The starting design is an 89-residue helical minibinder that lays its first and third helices against a bacterial VOC domain-containing protein.

Target sequence: MRYTAALISVADIHVSRAFYEELFGLELDHDYGINVSFSCGLALQQNFAWLAGVPEESVVKRSHNMELCFETKDFDEFLKKLNSRPDIRRLGDVVEHGWGQRVVRLYDPDGHLIEAGEDMEMVVRRFLASGMTMEEVSARMDVSIEDLEKLLTAE

Starting binder sequence: SPEQDVAFVLLLFEILKNLHMAVEQGFSEEELRRLAAYLVEQAVAKFVRKMYGGDAGEPSDEEVEALRRRFEARADAFIEKVAARRRAQ

Structure prediction before any mutation:
Amino acid sequence: MRYTAALISVADIHVSRAFYEELFGLELDHDYGINVSFSCGLALQQNFAWLAGVPEESVVKRSHNMELCFETKDFDEFLKKLNSRPDIRRLGDVVEHGWGQRVVRLYDPDGHLIEAGEDMEMVVRRFLASGMTMEEVSARMDVSIEDLEKLLTAE
Amino acid sequence: SPEQDVAFVLLLFEILKNLHMAVEQGFSEEELRRLAAYLVEQAVAKFVRKMYGGDAGEPSDEEVEALRRRFEARADAFIEKVAARRRAQ
Repeated sequence: MRYTAALISVADIHVSRAFYEELFGLELDHDYGINVSFSCGLALQQNFAWLAGVPEESVVKRSHNMELCFETKDFDEFLKKLNSRPDIRRLGDVVEHGWGQRVVRLYDPDGHLIEAGEDMEMVVRRFLASGMTMEEVSARMDVSIEDLEKLLTAE
Repeated sequence: SPEQDVAFVLLLFEILKNLHMAVEQGFSEEELRRLAAYLVEQAVAKFVRKMYGGDAGEPSDEEVEALRRRFEARADAFIEKVAARRRAQ
């Protein structure tokens, strides 16, 4: 068995393509008109109910039974983009996990849940920039100073 | 190599995130150790898939076992920290 794509139902292929390209910078792989794939393995399908042979009303928005996960190296820039788009619905405010990673959950145009999270190297760098010592970062994130140094110096 | 060091640390963060969530869900020390064993095996497999093959070749059994022990040591240290914290409560 070979995994090839996650195919999600979209009402308007042009709206959804623009959403993922503009907000997440996804790279187009193929454009088949009412079916579009991104190189990361996400694919968009207009007329999904017809394709799958199911009733239109069975294509449920905000079901909360799946989540697309993205990470960014500039979480503050992503938040600025997100805040400039009051039309984008969020599941809640930004959350900081116990290990320091910030995440925010939002919906795409068709109600698919998305988690956008902070890159872990950037979490380490943000803690250091805030005045924390390597020892304090190590204790906070449960990662040895040696391992943190390897992450920061590998470039 | 620097690339291997980064891959190791990023996979370690994946292990620790899952262990943190399991602690929040009230997993016992025994349950945490079973989960850690599973997470370590997944991290080893992902590391080998990402860092080996093609020009890099295949890892030896000794290299795979050394990698497993590195992940296990980190997971065990975290679980011991949790256990100590719970005893102090």

On binder helix 1, V9 and F13 meet a largely hydrophobic target patch that includes M120, M141, V143 and L151, while K17 and H20 rest on the target's W99. On helix 3, R74 and K81 form salt bridges with the target's D147 and D142, respectively. All structures and binding effects here are computed, and only experiments could confirm them.

## Trial 1: R74Y

What happens when binder R74, salt-bridged to target D147, becomes an uncharged tyrosine? Predicted binding is greatly improved, and the variant becomes the current lead. Y74 packs against target V143 and S144 and hydrogen-bonds to D147 and to the side chain and backbone of S144. Binder R70 now pairs with D147 and F8 settles against it, although binder V6 leaves target A154 and binder K17 loses its hydrogen bond to target Q101. Tyrosine probably suits this site because its ring covers the target loop while its hydroxyl finds polar partners.

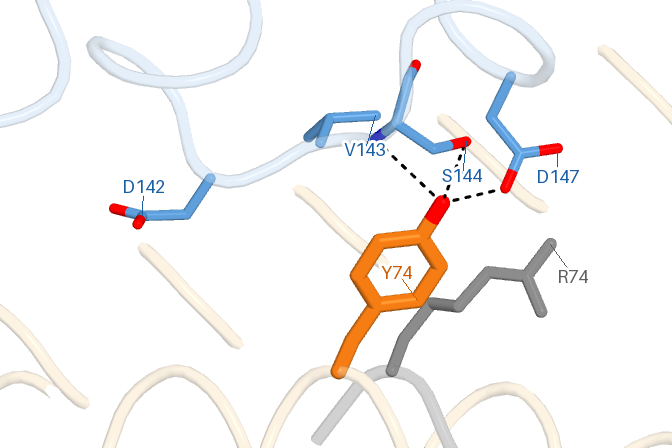
R74Y beside target D142, V143, S144 and D147, with the old side chain gray, the new one orange and target residues blue. In every panel, a dashed line is a polar contact in that particular model; a bond that most other predictions lack is treated as absent in the text.

## Trial 2: Y38E

Binder Y38, on helix 2, has no lasting contact with the target. Does glutamate there make a difference? The mutation is expected to enhance affinity, and it joins R74Y in the current lead. E38 does not engage the target either, so the contacts leave the gain unexplained.

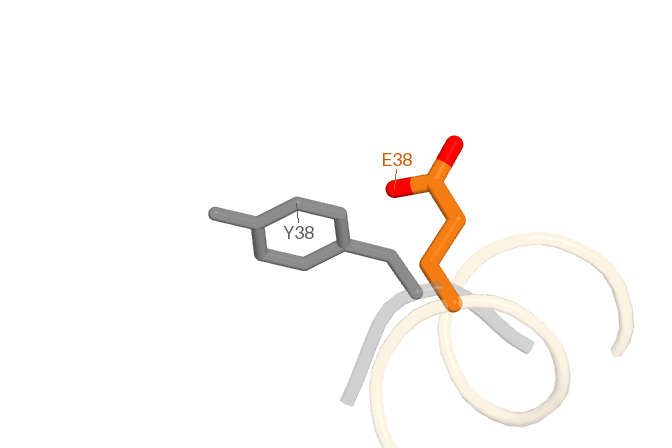
Y38E, with no target residue near enough to draw.

## Trial 3: A77K

What does lysine do in place of binder A77, which lies on helix 3 without engaging the target? Predicted binding is essentially unchanged, and alanine stays. Binder Y74 adds packing against target D147, but the lysine finds no steady partner, which may be why it matters little.

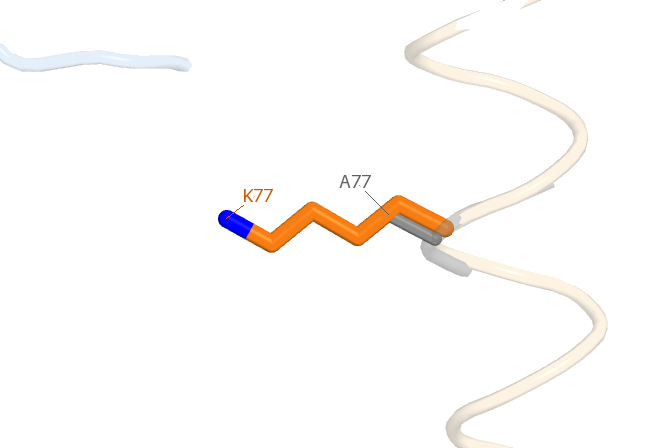
A77K, with no target residue close by.

## Trial 4: E72A

Binder E72, also on helix 3, makes no persistent target contact. How does trimming it to alanine fare? The mutation is predicted to be harmless, but brings no clear gain and is not kept. A72 also stays clear of the target, suggesting that this charge contributes little.

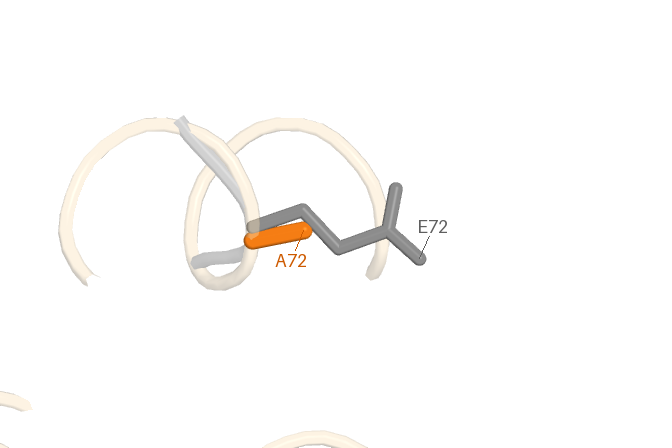
E72A, with no target residue within drawing range.

## Trial 5: Q4K

Does a positive charge matter near the start of helix 1, where binder Q4 has no regular target partner? With lysine, the design ranks about level with the current lead, which stands. No contacts change, so the position appears peripheral.

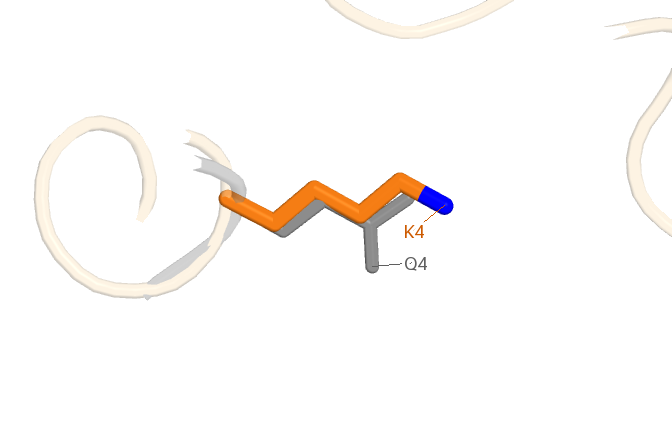
Q4K, with no neighboring target residue to show.

## Trial 6: H20E

Binder H20 rests against target G98 and W99. What follows from making it glutamate? Predicted binding is sharply reduced, so histidine remains. E20 touches W99 but not G98, and binder K81 loses its hydrogen bond to the backbone of target A139. Glutamate probably covers this loop less well than a flat ring, and nearby target D142 may repel it.

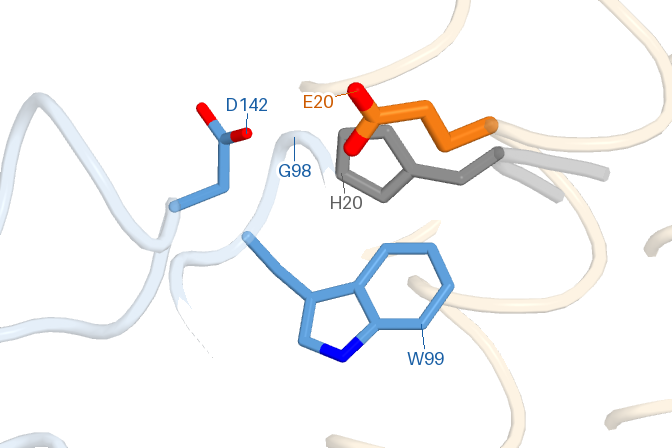
H20E with target G98, W99 and D142.

## Trial 7: K81Y

On helix 3, binder K81 pairs with target D142 and hydrogen-bonds to the backbone of A139. How does tyrosine compare? It ranks far lower and is discarded. Y81 loses both interactions and forms no steady replacement, though binder Y74 gains packing on target D147. This site seems to need lysine's flexible reach and positive tip.

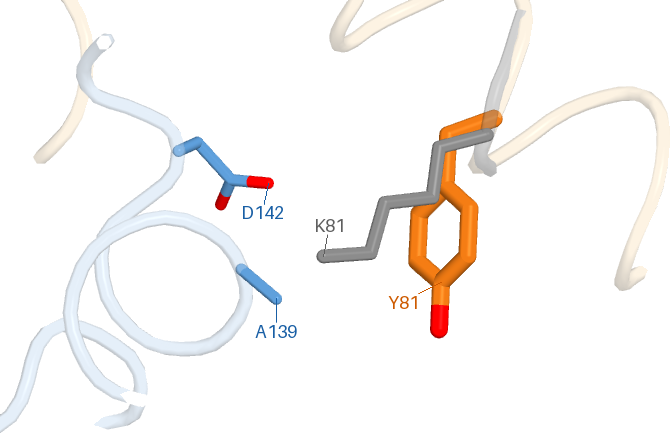
K81Y with target A139 and D142.

## Trial 8: R70L

Binder R70, on helix 3, forms a salt bridge with target D147 but also lies near the positive target K150. What is the net effect of a neutral leucine? It is expected to reduce affinity, and arginine is retained. L70 falls out of contact, and binder Y74 shifts its packing from target S144 to D147. The salt bridge apparently outweighs any repulsion from K150.

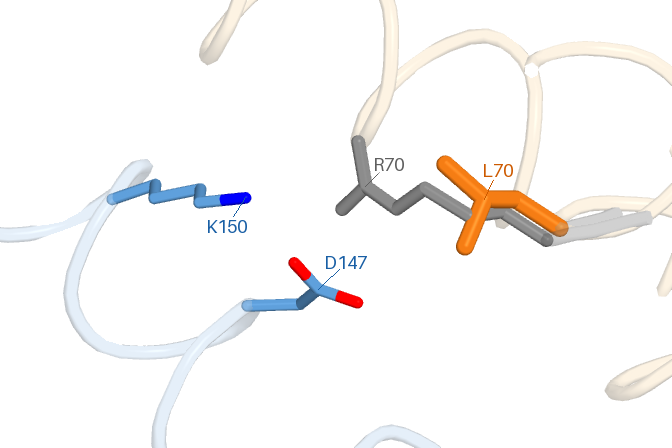
R70L with target D147 and K150.

## Trial 9: Y74Q

In the current lead, binder Y74 lies along target D142, V143 and S144 and hydrogen-bonds to S144 and D147. Can glutamine do the same job? Predicted binding is reduced, so tyrosine stays. Q74 still bonds to D147 and the S144 backbone, but loses the packing and the bond to the S144 side chain. Together with the earlier arginine, this suggests that polar interactions alone cannot match a ring that also fits the loop.

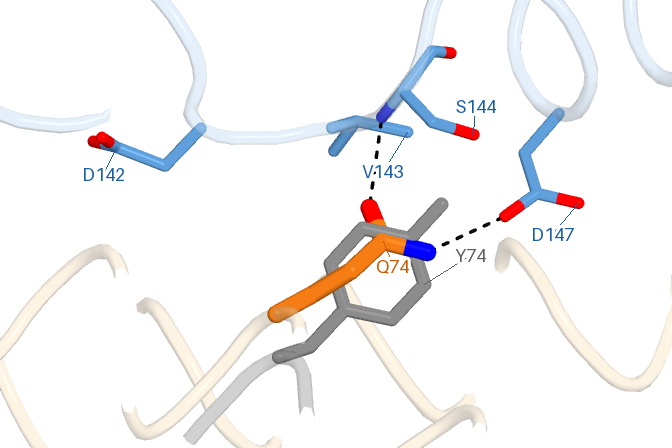
Y74Q with target D142, V143, S144 and D147.

## Trial 10: K17S

What if binder K17, which leans from helix 1 onto target W99 and M120, is shortened to serine? The variant ranks lower and is set aside. S17 reaches W99 but not M120. Lysine's long hydrocarbon stem likely serves as packing surface that serine cannot supply.

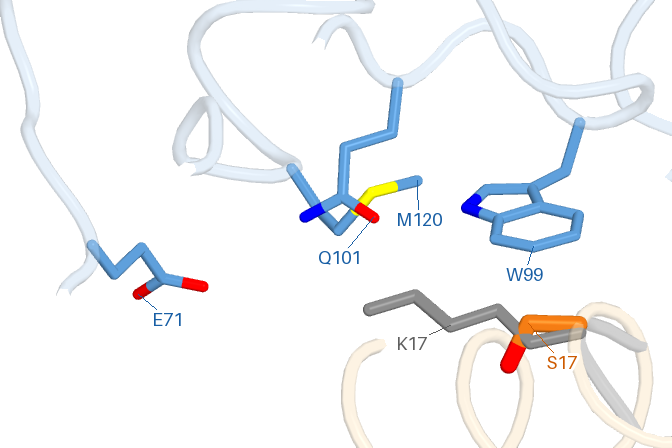
K17S with target E71, W99, Q101 and M120.

## Trial 11: K17Y

How does a bulky tyrosine fare in place of binder K17, against the same target W99 and M120? It is predicted to be very harmful, and lysine is kept. Y17 also holds only W99, while binder H20 slips off target G98 and Y74 adds packing on target D147. Size alone seems insufficient: a rigid ring may fail to follow lysine's path and disturb its neighbor as well.

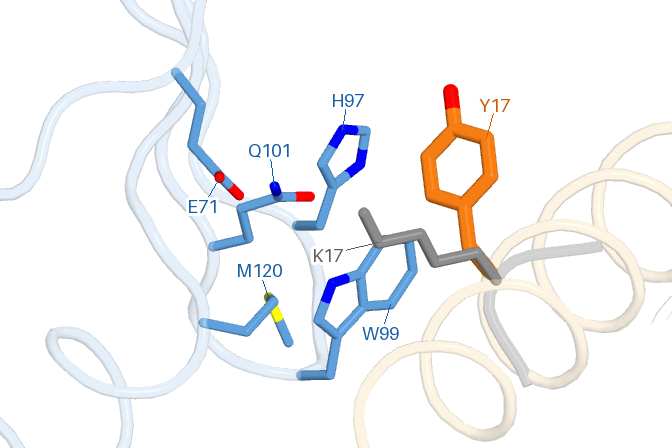
K17Y with target E71, H97, W99, Q101 and M120.

## Trial 12: R70E

Binder R70 pairs with target D147, close to target K150. What does reversing its charge with glutamate do? Predicted binding is reduced, leaving the current lead in place. E70 forms no steady pair with K150, binder F13 loses target L151, and binder Y74 trades packing on S144 for D147. As with leucine, the missing salt bridge is the likely cost.

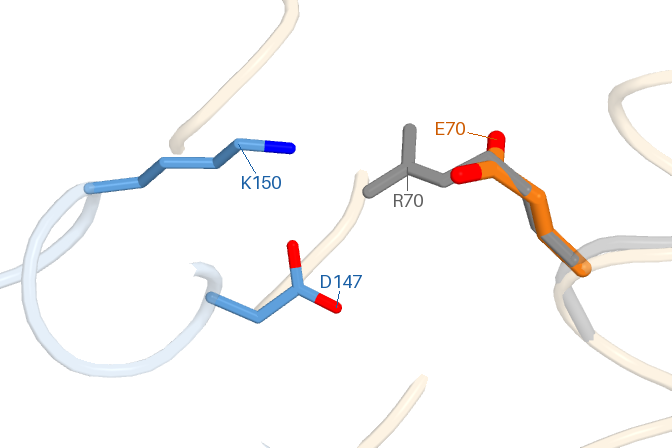
R70E with target D147 and K150.

## Trial 13: L12M

Binder L12, on helix 1, touches target V143. Is methionine, another hydrophobic residue, interchangeable with it? The mutation is expected to reduce affinity greatly and is dropped. M12 still meets V143, but binder F13 loses target L151, and binder Y74 packs against target D147 instead of S144. Leucine's branched shape may help seat its neighbors, though these shifts only partly explain so large a loss.

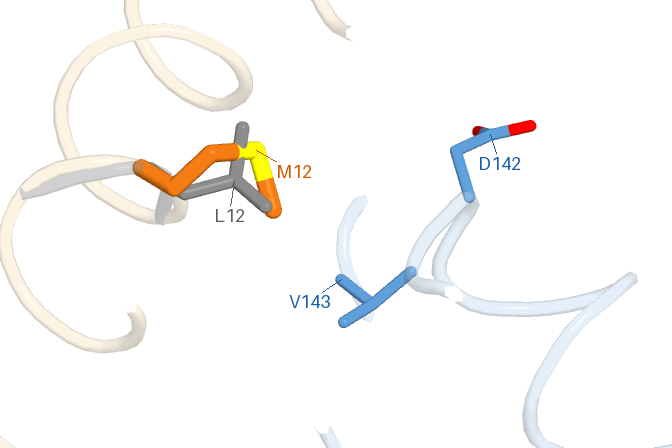
L12M with target D142 and V143.

## Trial 14: V9Y

The small binder V9 sits on helix 1 against target D147 and L151. What comes of enlarging it to tyrosine? The design ranks far lower, so valine remains. Y9 reaches target M120, E121, V124 and L151 and hydrogen-bonds to the M120 backbone. Binder F13, however, leaves target V143 and L151 while gaining W99, and binder F78 leaves target D142. The ring appears to win its own contacts by displacing more valuable ones.

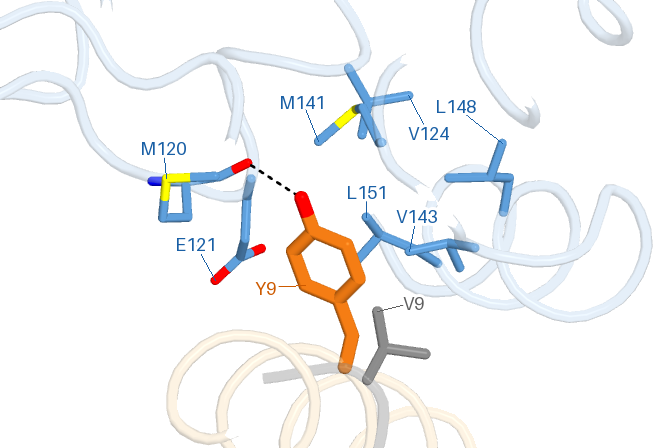
V9Y with target M120, E121, V124, M141, V143, L148 and L151.

## Trial 15: F8D

What happens when binder F8, whose ring on helix 1 rests against target D147, becomes aspartate? This is predicted to be strongly harmful and is not carried forward. D8 has no stable target contact and binder Y74 loses its packing on target S144, although binder V9 picks up target K150. Lost ring packing and a negative charge near D147 probably both contribute.

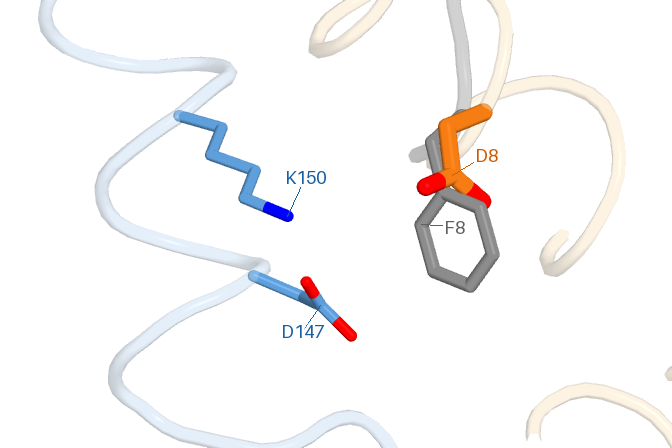
F8D with target D147 and K150.

## Trial 16: N18F

Binder N18 lies on helix 1 with no sustained target contact. Does a large phenylalanine change anything? Predicted binding is about the same, and the current lead keeps asparagine. F18 gains no contacts, presumably because this position faces away from the target.

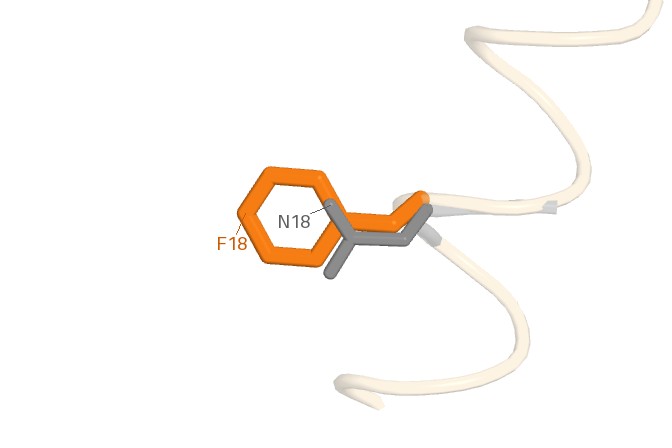
N18F, with no target residue close enough to appear.

## Trial 17: H20L

Can hydrophobic leucine stand in for binder H20 against target G98 and W99? The variant ranks far lower and is rejected. It cannot be placed reliably on the target, so its contacts are unknown. Since glutamate also fares poorly, the site may depend on histidine's combination of flat shape and polarity.

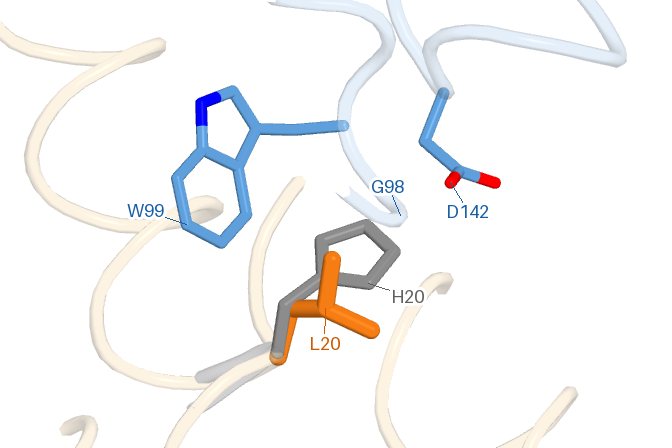
H20L, laid onto the earlier design's pose, with target G98, W99 and D142.

## The best design and what the target favors

The best design carries R74Y and Y38E. It ranks far higher than the start, and its interface is predicted with confidence.

Final binder sequence: SPEQDVAFVLLLFEILKNLHMAVEQGFSEEELRRLAAELVEQAVAKFVRKMYGGDAGEPSDEEVEALRRRFEAYADAFIEKVAARRRAQ

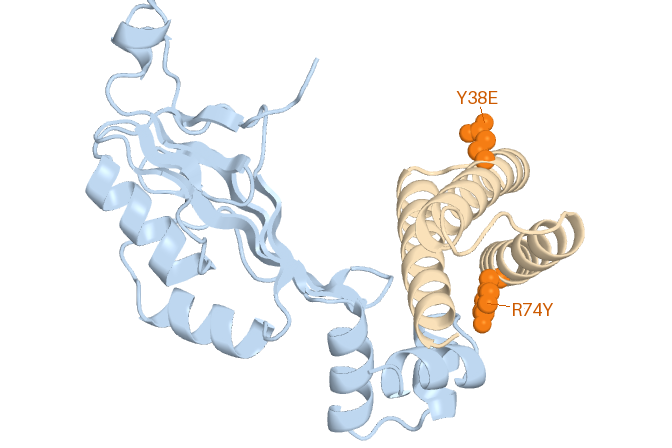
The whole final complex, with the target pale blue, the binder pale orange and the side chains changed by R74Y and Y38E as orange spheres.

On binder helix 3, the predictions favor tyrosine at 74, which both packs and hydrogen-bonds along the target's D142 to S144 loop. They also favor positive side chains on either side, with R70 facing target D147 and K81 facing target D142.

On binder helix 1, they favor close shape matching: a ring at 8, a small valine at 9, leucine at 12, a long, flexible lysine at 17 and histidine at 20. Binder F13 lies on the hydrophobic patch. It is never mutated, but several lower-ranking variants loosen its contacts. Away from the interface, glutamate is favored at 38 for unclear reasons, while the mutations tried at 4, 18, 72 and 77 make little predicted difference.

The predictions argue against removing the helix 3 salt bridges, placing acidic side chains near the target's aspartates, and reshaping well-fitted helix 1 residues, even when the swap looks conservative or adds contacts of its own.